Design review: a minibinder against a DUF2017 domain-containing protein

The target is a DUF2017 domain-containing protein from Verrucomicrobiota, possibly one domain of a longer chain.

Target: MNVTRQEDGQFELRMEEEEWRSLCQLLSQYPLTPADHHSLNSKNNPDPGLKESDQWLRDSVSKHQTDRELQIKQWIQSIEPVDNEEGHQYPVLFDAERADWLIEILNDLRVGSWMSLNCPAPETLSDKTPDSEEWPRIWIMEVSGMYQSILLQALS
Starting binder: QKKKTVTYSKETKEIFKDLYKVYQSWKSGKVDEDFPKLVKEALKMLRKFKKNNNFDYSISDIIIIYRQ

Predicted complex (target, then binder):
């Protein structure tokens, strides 16, 4: 994986096949926190007035997530591989806006997976091997965090 | 300077290859007695790579950076 700075504040993230496939598979998990997890009402004490506002919130979140899912699919389809001396590679060009867009999606995945694991402390994660039920969430959290770090360093 | 390239080590290539294989094995239901060991080694490599490259941004750090 290589990051090359371009002249006008853009950068290129050049990925190998496995790196690109892992990113695509990771992004295919969006949205990790579906719209029905967002509620203004307490389940124990629902307010009828908040019920209508809560439905409007869920509808708005669902539309936003659907728009992002489409943007992700269109973006992935726009990336063409190249064959060179180093092999089959995926050169992905970023400006700051595209990088921020991707970092935000990765943050939703990272936070969503972390919450689904009951908000573990970092030291707890390093001290145990995840079981087969925890593994997919650990993978999402760790890989999304890694791509965020790469993108943030490329922007700095 | 016009262009600078930051090369992450060839280890990122192997790390993602290993992590992707472990995830695909889990997704296909090929979870045997060796699976926990493979997961442990793959995560150890990833975490070492993150430490060596200062990829230690916490969830809180990302929120702080984006709010500035």
């Amino acid at each position: 994986m290589n990051v090359t700075r371009q002249e006008d504040g853009q950068f290129e993230l050049r990925m190998e096949e496995e790196e690109w496939r892992s990113l695509c598979q990771l992004l295919s998990q969006y949205p990790l926190t579906p719209a029905d997890h967002h509620s203004l009402n307490s389940k124990n004490n629902p307010d009828p007035g908040l019920k209508e506002s809560d439905q409007w919130l869920r509808d708005s979140v669902s539309k936003h997530q659907t728009d992002r899912e489409l943007q992700i699919k269109q973006w992935i389809q726009s990336i063409e591989p190249v064959d060179n001396e180093e092999g089959h590679q995926y050169p992905v060009l970023f400006d700051a806006e595209r990088a921020d867009w991707l970092i935000e999606i990765l943050n939703d995945l990272r936070v969503g997976s972390w919450m689904s694991l009951n908000c573990p402390a970092p030291e707890t994660l390093s001290d145990k091997t995840p079981d087969s039920e925890e593994w997919p969430r650990i993978w999402i959290m760790e890989v999304s965090g890694m791509y965020q770090s790469i993108l943030l360093q490329a922007l700095s | 300077q016009k262009k600078k390239t930051v090369t992450y080590s060839k280890e990122t290539k192997e790390i993602f290859k290993d992590l992707y294989k472990v995830y695909q094995s889990w997704k296909s239901g090929k979870v045997d007695e060796d699976f926990p060991k493979l997961v442990k080694e793959a995560l150890k490599m990833l975490r070492k790579f993150k430490k060596n490259n200062n990829f230690d941004y916490s969830i809180s750090d990302i929120i702080i950076i984006y709010r500035q």

Every structure described here, and every gain, loss or neutral result, is a computational estimate; none was measured.

1. The first candidate changed K to Y at position 50 of the binder, and it was predicted to lose a great deal of affinity for the target. In the starting design, K50 sat on helix 2, formed a salt bridge with the target's E142, hydrogen-bonded to that residue's backbone and rested against the target's M146. The model with Y50 did not settle into a pose worth trusting, so its new contacts cannot be read. Tyrosine carries no positive charge to offer E142, which may be part of the reason. The start remained the current lead.

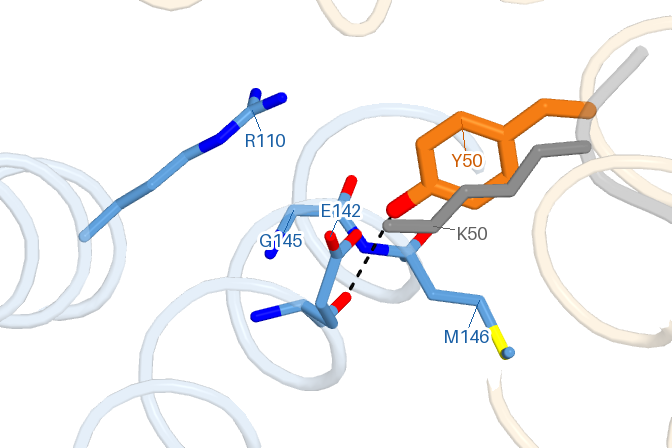
K50Y, with the old side chain in gray, the new one in orange and the target's R110, E142, G145 and M146 in blue. These views use one predicted model apiece and draw its polar contacts as dashes; the text follows the consensus of the predictions, so the two can differ.

2. With Y to N at position 20, binding to the target was predicted to be improved. Y20, on helix 1, had lain against the target's R21. N20 instead hydrogen-bonded to the target's E18, both side chain and backbone, and to its S22. Elsewhere the binder gave up a few contacts, including F16's with the target's V143. A small polar side chain probably suits this polar patch better than a bulky aromatic one. Y20N was carried forward as the current lead.

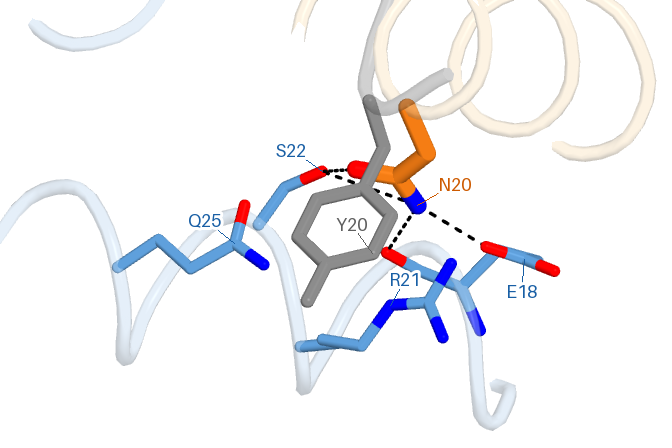
Y20N, shown with the target's E18, R21, S22 and Q25.

3. Applied to the current lead, L to T at position 43 was predicted to disfavor binding. L43, on helix 2, had packed against the target's P130, W135, I138 and E142; T43 only grazed P130 and W135. At the binder's first strand, K4 picked up hydrogen bonds to the target's S156 and to the backbone of its Q153, while S9 lost its bonds to M1 and N2. The likely reason is that the shorter, more polar threonine covers less of a largely hydrophobic surface. The lead stayed as it was.

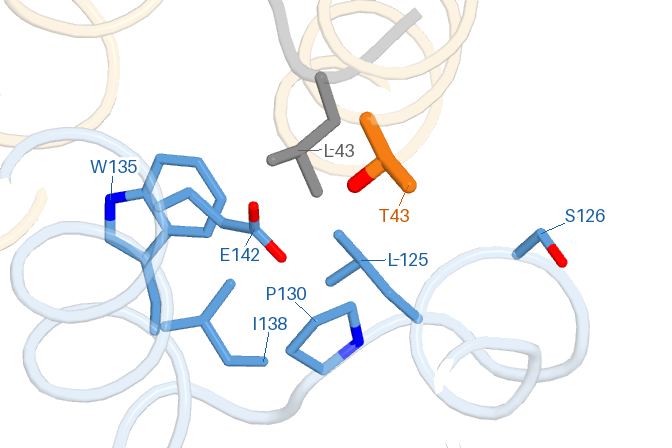
L43T, shown with the target's L125, S126, P130, W135, I138 and E142.

4. The next candidate paired F to Y at position 16 with L to K at position 46, and was predicted to lose much of its affinity. On helix 1, Y16 kept contact with the target's E19, M146 and Y147 and hydrogen-bonded to Y147, but it left M1, E18 and S22. On helix 2, K46 gained a salt bridge with the target's E142 and lost L46's contact with M146. Adding polar groups beside hydrophobic neighbors may have cost more than the new bonds returned. The two changes cannot be separated, and the lead did not move.

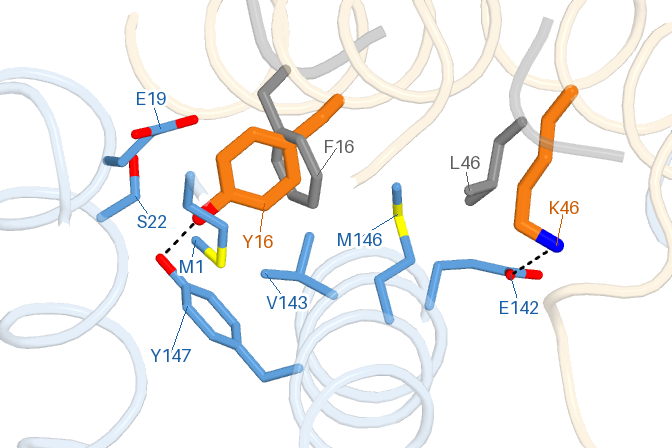
F16Y and L46K, with the old binder laid onto the new pose and the target's M1, E19, S22, E142, V143, M146 and Y147 shown.

5. If Q were changed to L at position 68, binding would probably be compromised, according to the prediction. Neither side chain, at the binder's last residue, held a steady contact with the target. Two small gains appeared elsewhere: binder T7 hydrogen-bonded to the target's N2, and L19 touched its W139. The contacts therefore do not explain the decline. The lead was kept.

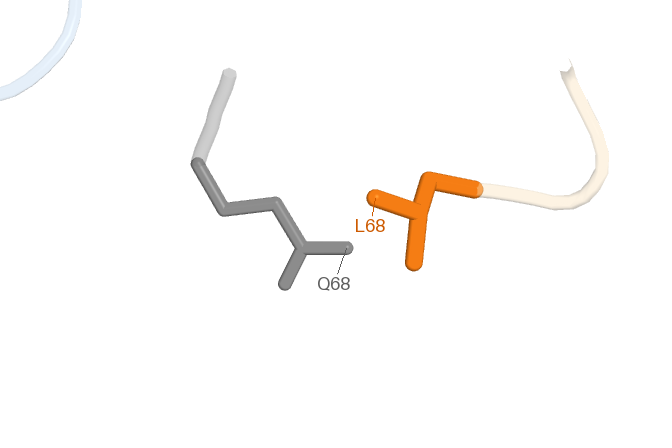
Q68L, with the old binder laid onto the new pose; no target residue lies close enough to be drawn.

6. Two helix 1 changes made together, K to R at position 13 and Y to Q at position 23, were predicted to gain affinity for the target. R13 kept the salt bridge that K13 had made with the target's E16, though it no longer packed there. Q23 stayed against the target's W139, left Q25 and added a hydrogen bond to W135. That new bond is a plausible source of the gain, but this candidate alone cannot divide the credit. Both changes were carried forward with Y20N as the current lead.

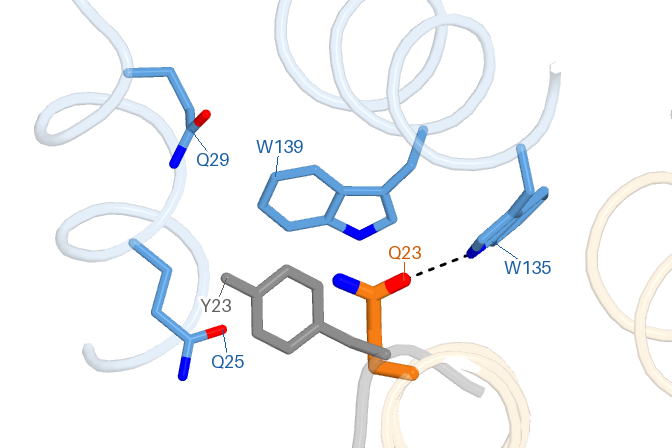
Y23Q, shown with the target's Q25, Q29, W135 and W139.

7. With Q to L at position 23 and K to R at position 50, binding was predicted to be compromised. L23 still touched the target's W139 but lost the hydrogen bond to W135. R50 held its salt bridge with the target's E142, yet gave up the bond to that residue's backbone and the contact with M146, and came close to the like-charged R110. Either change could have contributed: leucine cannot replace glutamine's hydrogen bond, and arginine did not reproduce lysine's full set of contacts. The lead was unchanged.

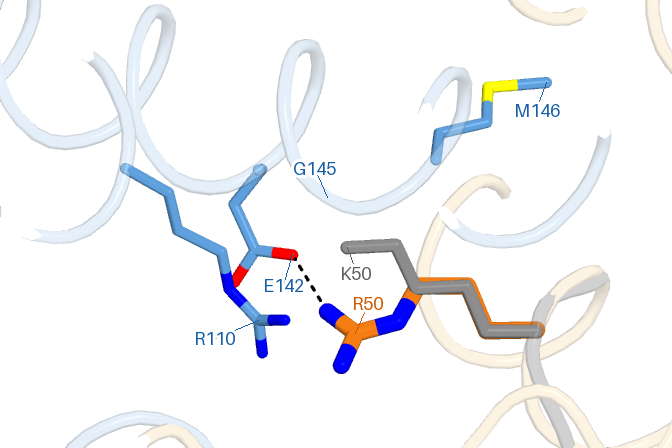
K50R, shown with the target's R110, E142, G145 and M146.

8. Applied to the current lead, L to R at position 46 together with D to S at position 61 was predicted to disfavor binding. R46 still packed on the target's E142 and formed a salt bridge with it. Position 61, on helix 3, had no steady contact with the target before or after. Meanwhile S9 lost its bonds to the target's M1 and N2, and T12 its bond to M1's backbone. Since the binder's R47 and K50 already paired with E142, another positive charge may have added little, but D61S cannot be ruled out as a contributor. The lead stood.

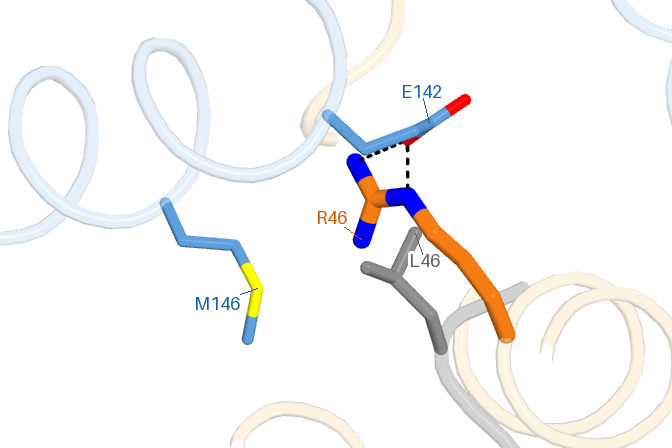
L46R, with the old binder laid onto the new pose and the target's E142 and M146 shown.

9. The candidate with V to I at position 31 and L to E at position 43 was predicted to lose affinity. I31, in a loop, rested on the target's S132 just as V31 had. E43 kept none of L43's contacts with P130, W135, I138 and E142. Nearby, R47 lost both its salt bridge with E142 and its bond to the backbone of L125. A negative charge fits poorly on a hydrophobic surface beside E142, so position 43 is the likelier cause, though the pair was tried only together. The lead was retained.

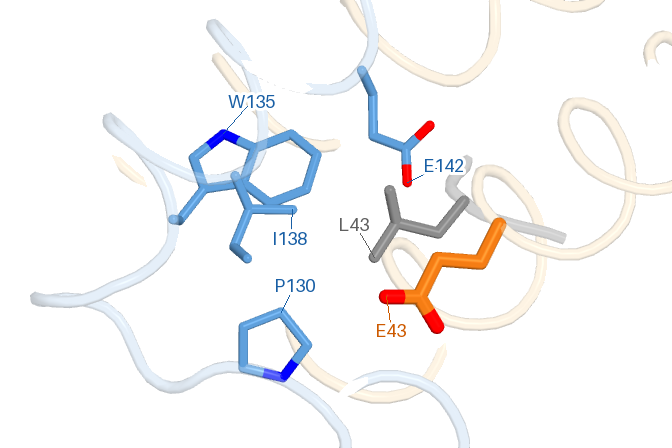
L43E, shown with the target's P130, W135, I138 and E142.

10. If R were changed to Y at position 13 and K to E at position 50, binding would probably be compromised, again by prediction. Y13 lost the salt bridge with the target's E16 but packed on E16 and E18, and its backbone bonded to E19. E50 lost all of K50's contacts and sat near E142, a residue of the same charge. That repulsion is a reasonable explanation, although the change at position 13 may have mattered too. The lead stayed in place.

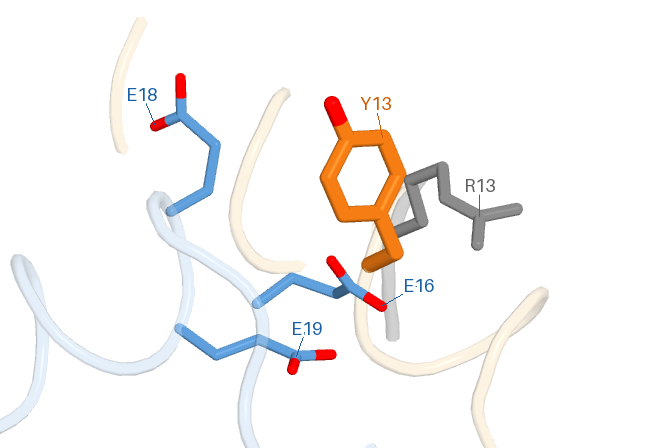
R13Y, shown with the target's E16, E18 and E19.

11. Y to R at position 8 plus L to V at position 19 was predicted to be binding-neutral. R8 kept the backbone pairing with the target's M1 and the hydrogen bond to Q153, but no longer packed on M1. V19 made only light contact with the target's W135, W139 and V143. F16 and N20 each recovered a contact with E18, which may have helped to balance these losses. The lead was not replaced.

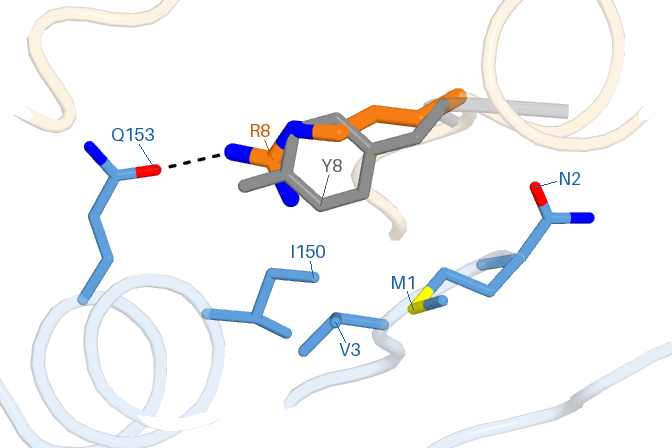
Y8R, shown with the target's M1, N2, V3, I150 and Q153.

12. With K to R at position 40, the candidate was predicted to keep the affinity of the current lead. On helix 2, K40 had only brushed the target's T129, and R40 packed on it more fully. The positive charge was preserved and the contact was peripheral, so a small effect is unsurprising. The lead remained.

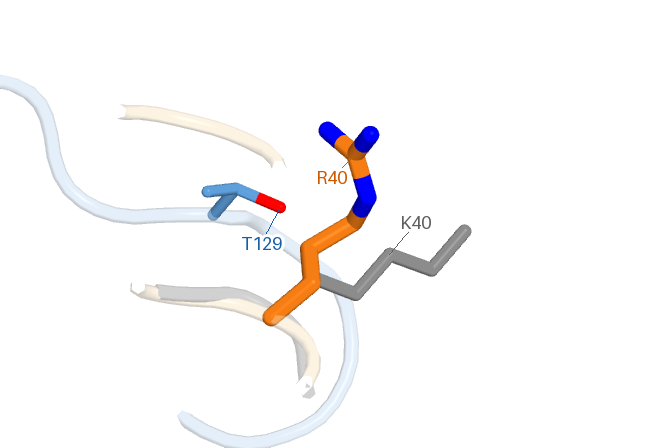
K40R, shown with the target's T129.

13. If R were changed to Y at position 47, binding would probably be untouched, the prediction suggested. R47 had made a salt bridge with the target's E142 and bonded to the backbone of L125. Y47 replaced these with a hydrogen bond to E142 and packing on S126 and E142. K50 lost its bond to E142's backbone and its contact with M146. Tyrosine's ability to both pack and hydrogen-bond may have made up for the lost charge. The lead was kept.

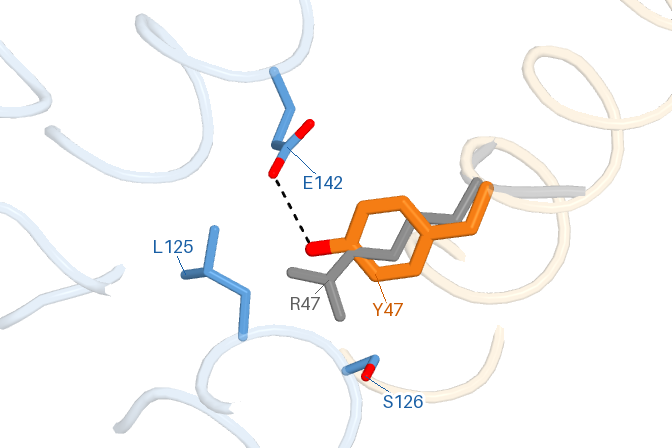
R47Y, shown with the target's L125, S126 and E142.

14. Applied to the current lead, I to A at position 62 was predicted to be binding-neutral. I62, on helix 3, had no steady contact with the target, and A62 only skimmed N107 and R110. With so little contact to lose, trimming the side chain probably mattered little. The lead did not change.

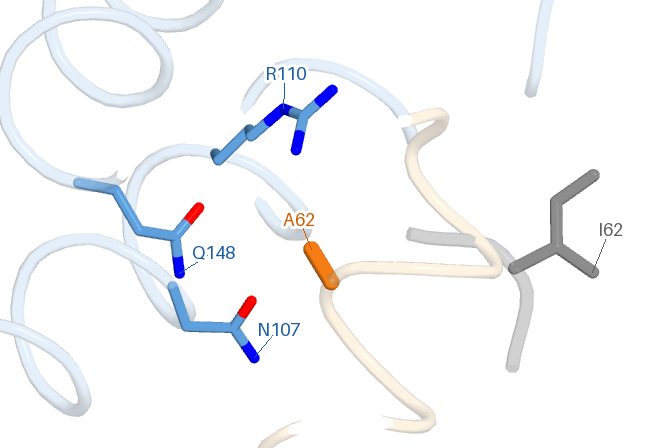
I62A, with the old binder laid onto the new pose and the target's N107, R110 and Q148 shown.

15. The I to Y change at position 64 was predicted to leave affinity level with the current lead. Neither side chain reached the target steadily. S9's hydrogen bond to the target's N2 disappeared, with no visible penalty in the prediction. The lead held.

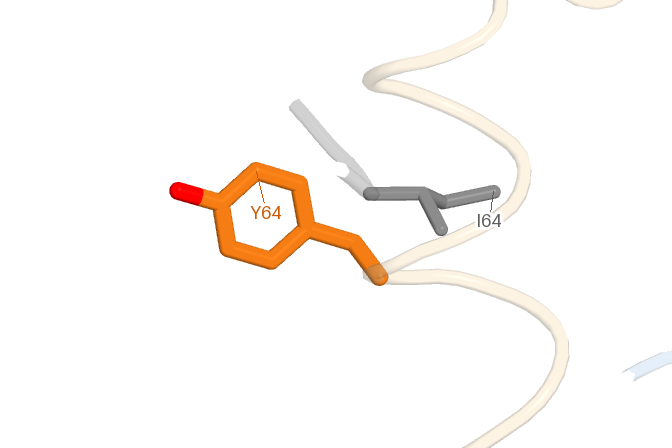
I64Y, with the old binder laid onto the new pose; no target residue lies close enough to be drawn.

16. With Q to T at position 23, binding was predicted to be essentially untouched. T23 lost the contact with the target's W139 but kept the hydrogen bond to W135. Retaining that bond may be what matters here. The lead was unchanged.

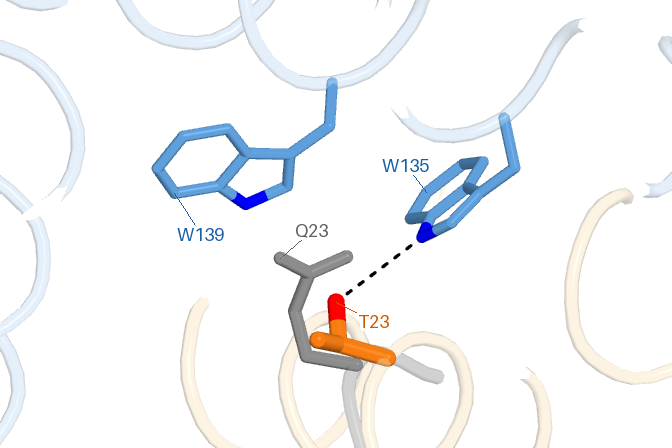
Q23T, shown with the target's W135 and W139.

17. Applied to the current lead, S to A at position 58 was predicted to be binding-neutral. S58, at the start of helix 3, made no steady contact, and A58 barely met the target's R110. Such a small change at the margin had little to alter. The lead stayed.

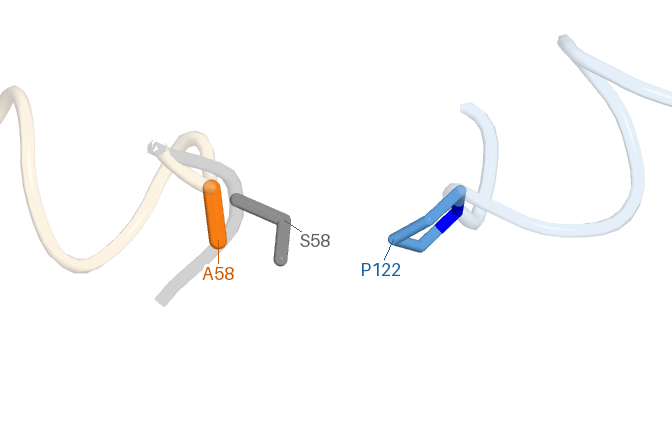
S58A, shown with the target's P122.

18. The candidate combining L to A at position 19 with V to L at position 31 was predicted to lose a large amount of affinity. A19 touched the target's W139 instead of W135, while L31 still rested on S132. F16, L43 and L46 all shifted onto W139, and Q23 left it. Alanine's small side chain probably fills too little space beside W135, but V31L was present as well and may share the blame. The lead was retained.

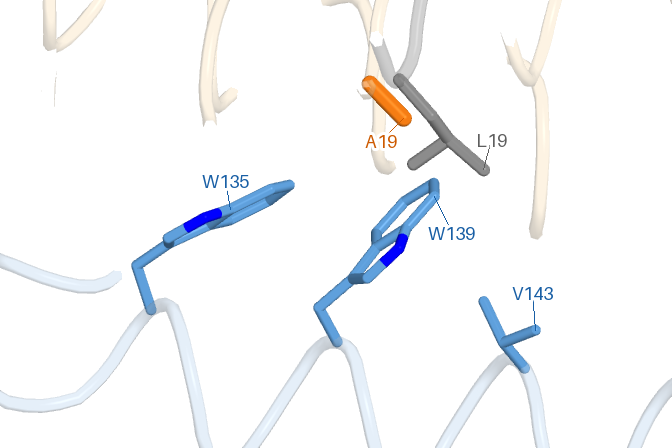
L19A, shown with the target's W135, W139 and V143.

19. If R were returned to K at position 13, binding would probably be untouched, by the same kind of estimate. K13 kept the salt bridge with the target's E16 and packed on it again. Either positive side chain seems to serve. This candidate also amounts to the sixth without its change at position 13, so Y23Q appears to account for most of that predicted gain. The lead stood.

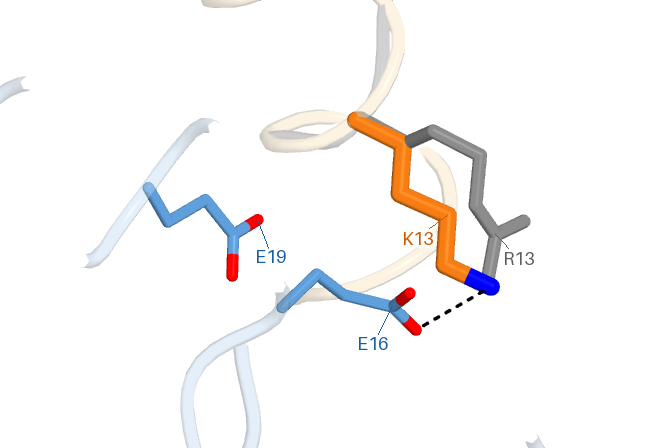
R13K, shown with the target's E16 and E19.

The best design overall was therefore the lead set by the sixth candidate, carrying K13R, Y20N and Y23Q. It was predicted to bind far better than the start.

Final binder: QKKKTVTYSKETREIFKDLNKVQQSWKSGKVDEDFPKLVKEALKMLRKFKKNNNFDYSISDIIIIYRQ

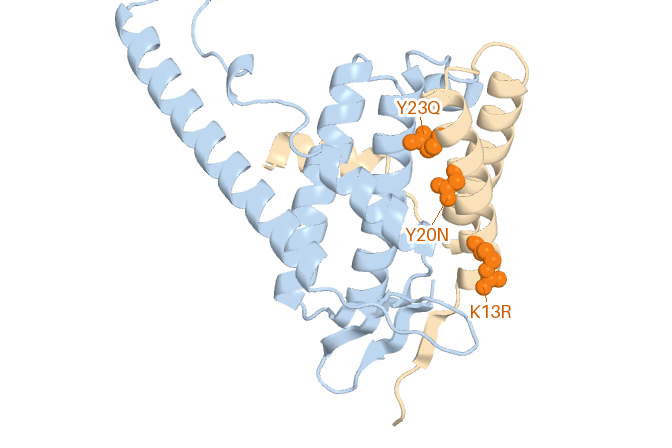
The whole final complex, with the target in pale blue, the binder in pale orange and the side chains that differ from the start as orange spheres.

What this target wants, as far as the predictions go, is a binder that matches its mix of greasy and acidic surface. Position 43 favors a leucine against the target's P130, W135 and I138; threonine was predicted to be worse there, as was glutamate in a pair. Position 19 favors a hydrophobic side chain beside W135: valine was tolerated alongside Y8R, while alanine appeared only in a pair that fared badly. The lysine at position 50 is best kept for the target's E142, since tyrosine did poorly alone, and arginine and glutamate did poorly in pairs.

On helix 1, position 20 favors a small polar side chain, asparagine, near the target's E18 and S22. Position 23 favors one that can hydrogen-bond to W135, with glutamine and threonine predicted to be about equal. Position 13 accepts either lysine or arginine opposite E16. Position 47 accepts arginine or tyrosine near E142.

The predictions advise against adding charge at position 46 and against a hydroxyl at position 16, though each was tested only in combination. Positions 40, 58, 62 and 64 looked tolerant of the single changes tried. Position 68 deserves caution, because Q68L was predicted to hurt without a visible cause.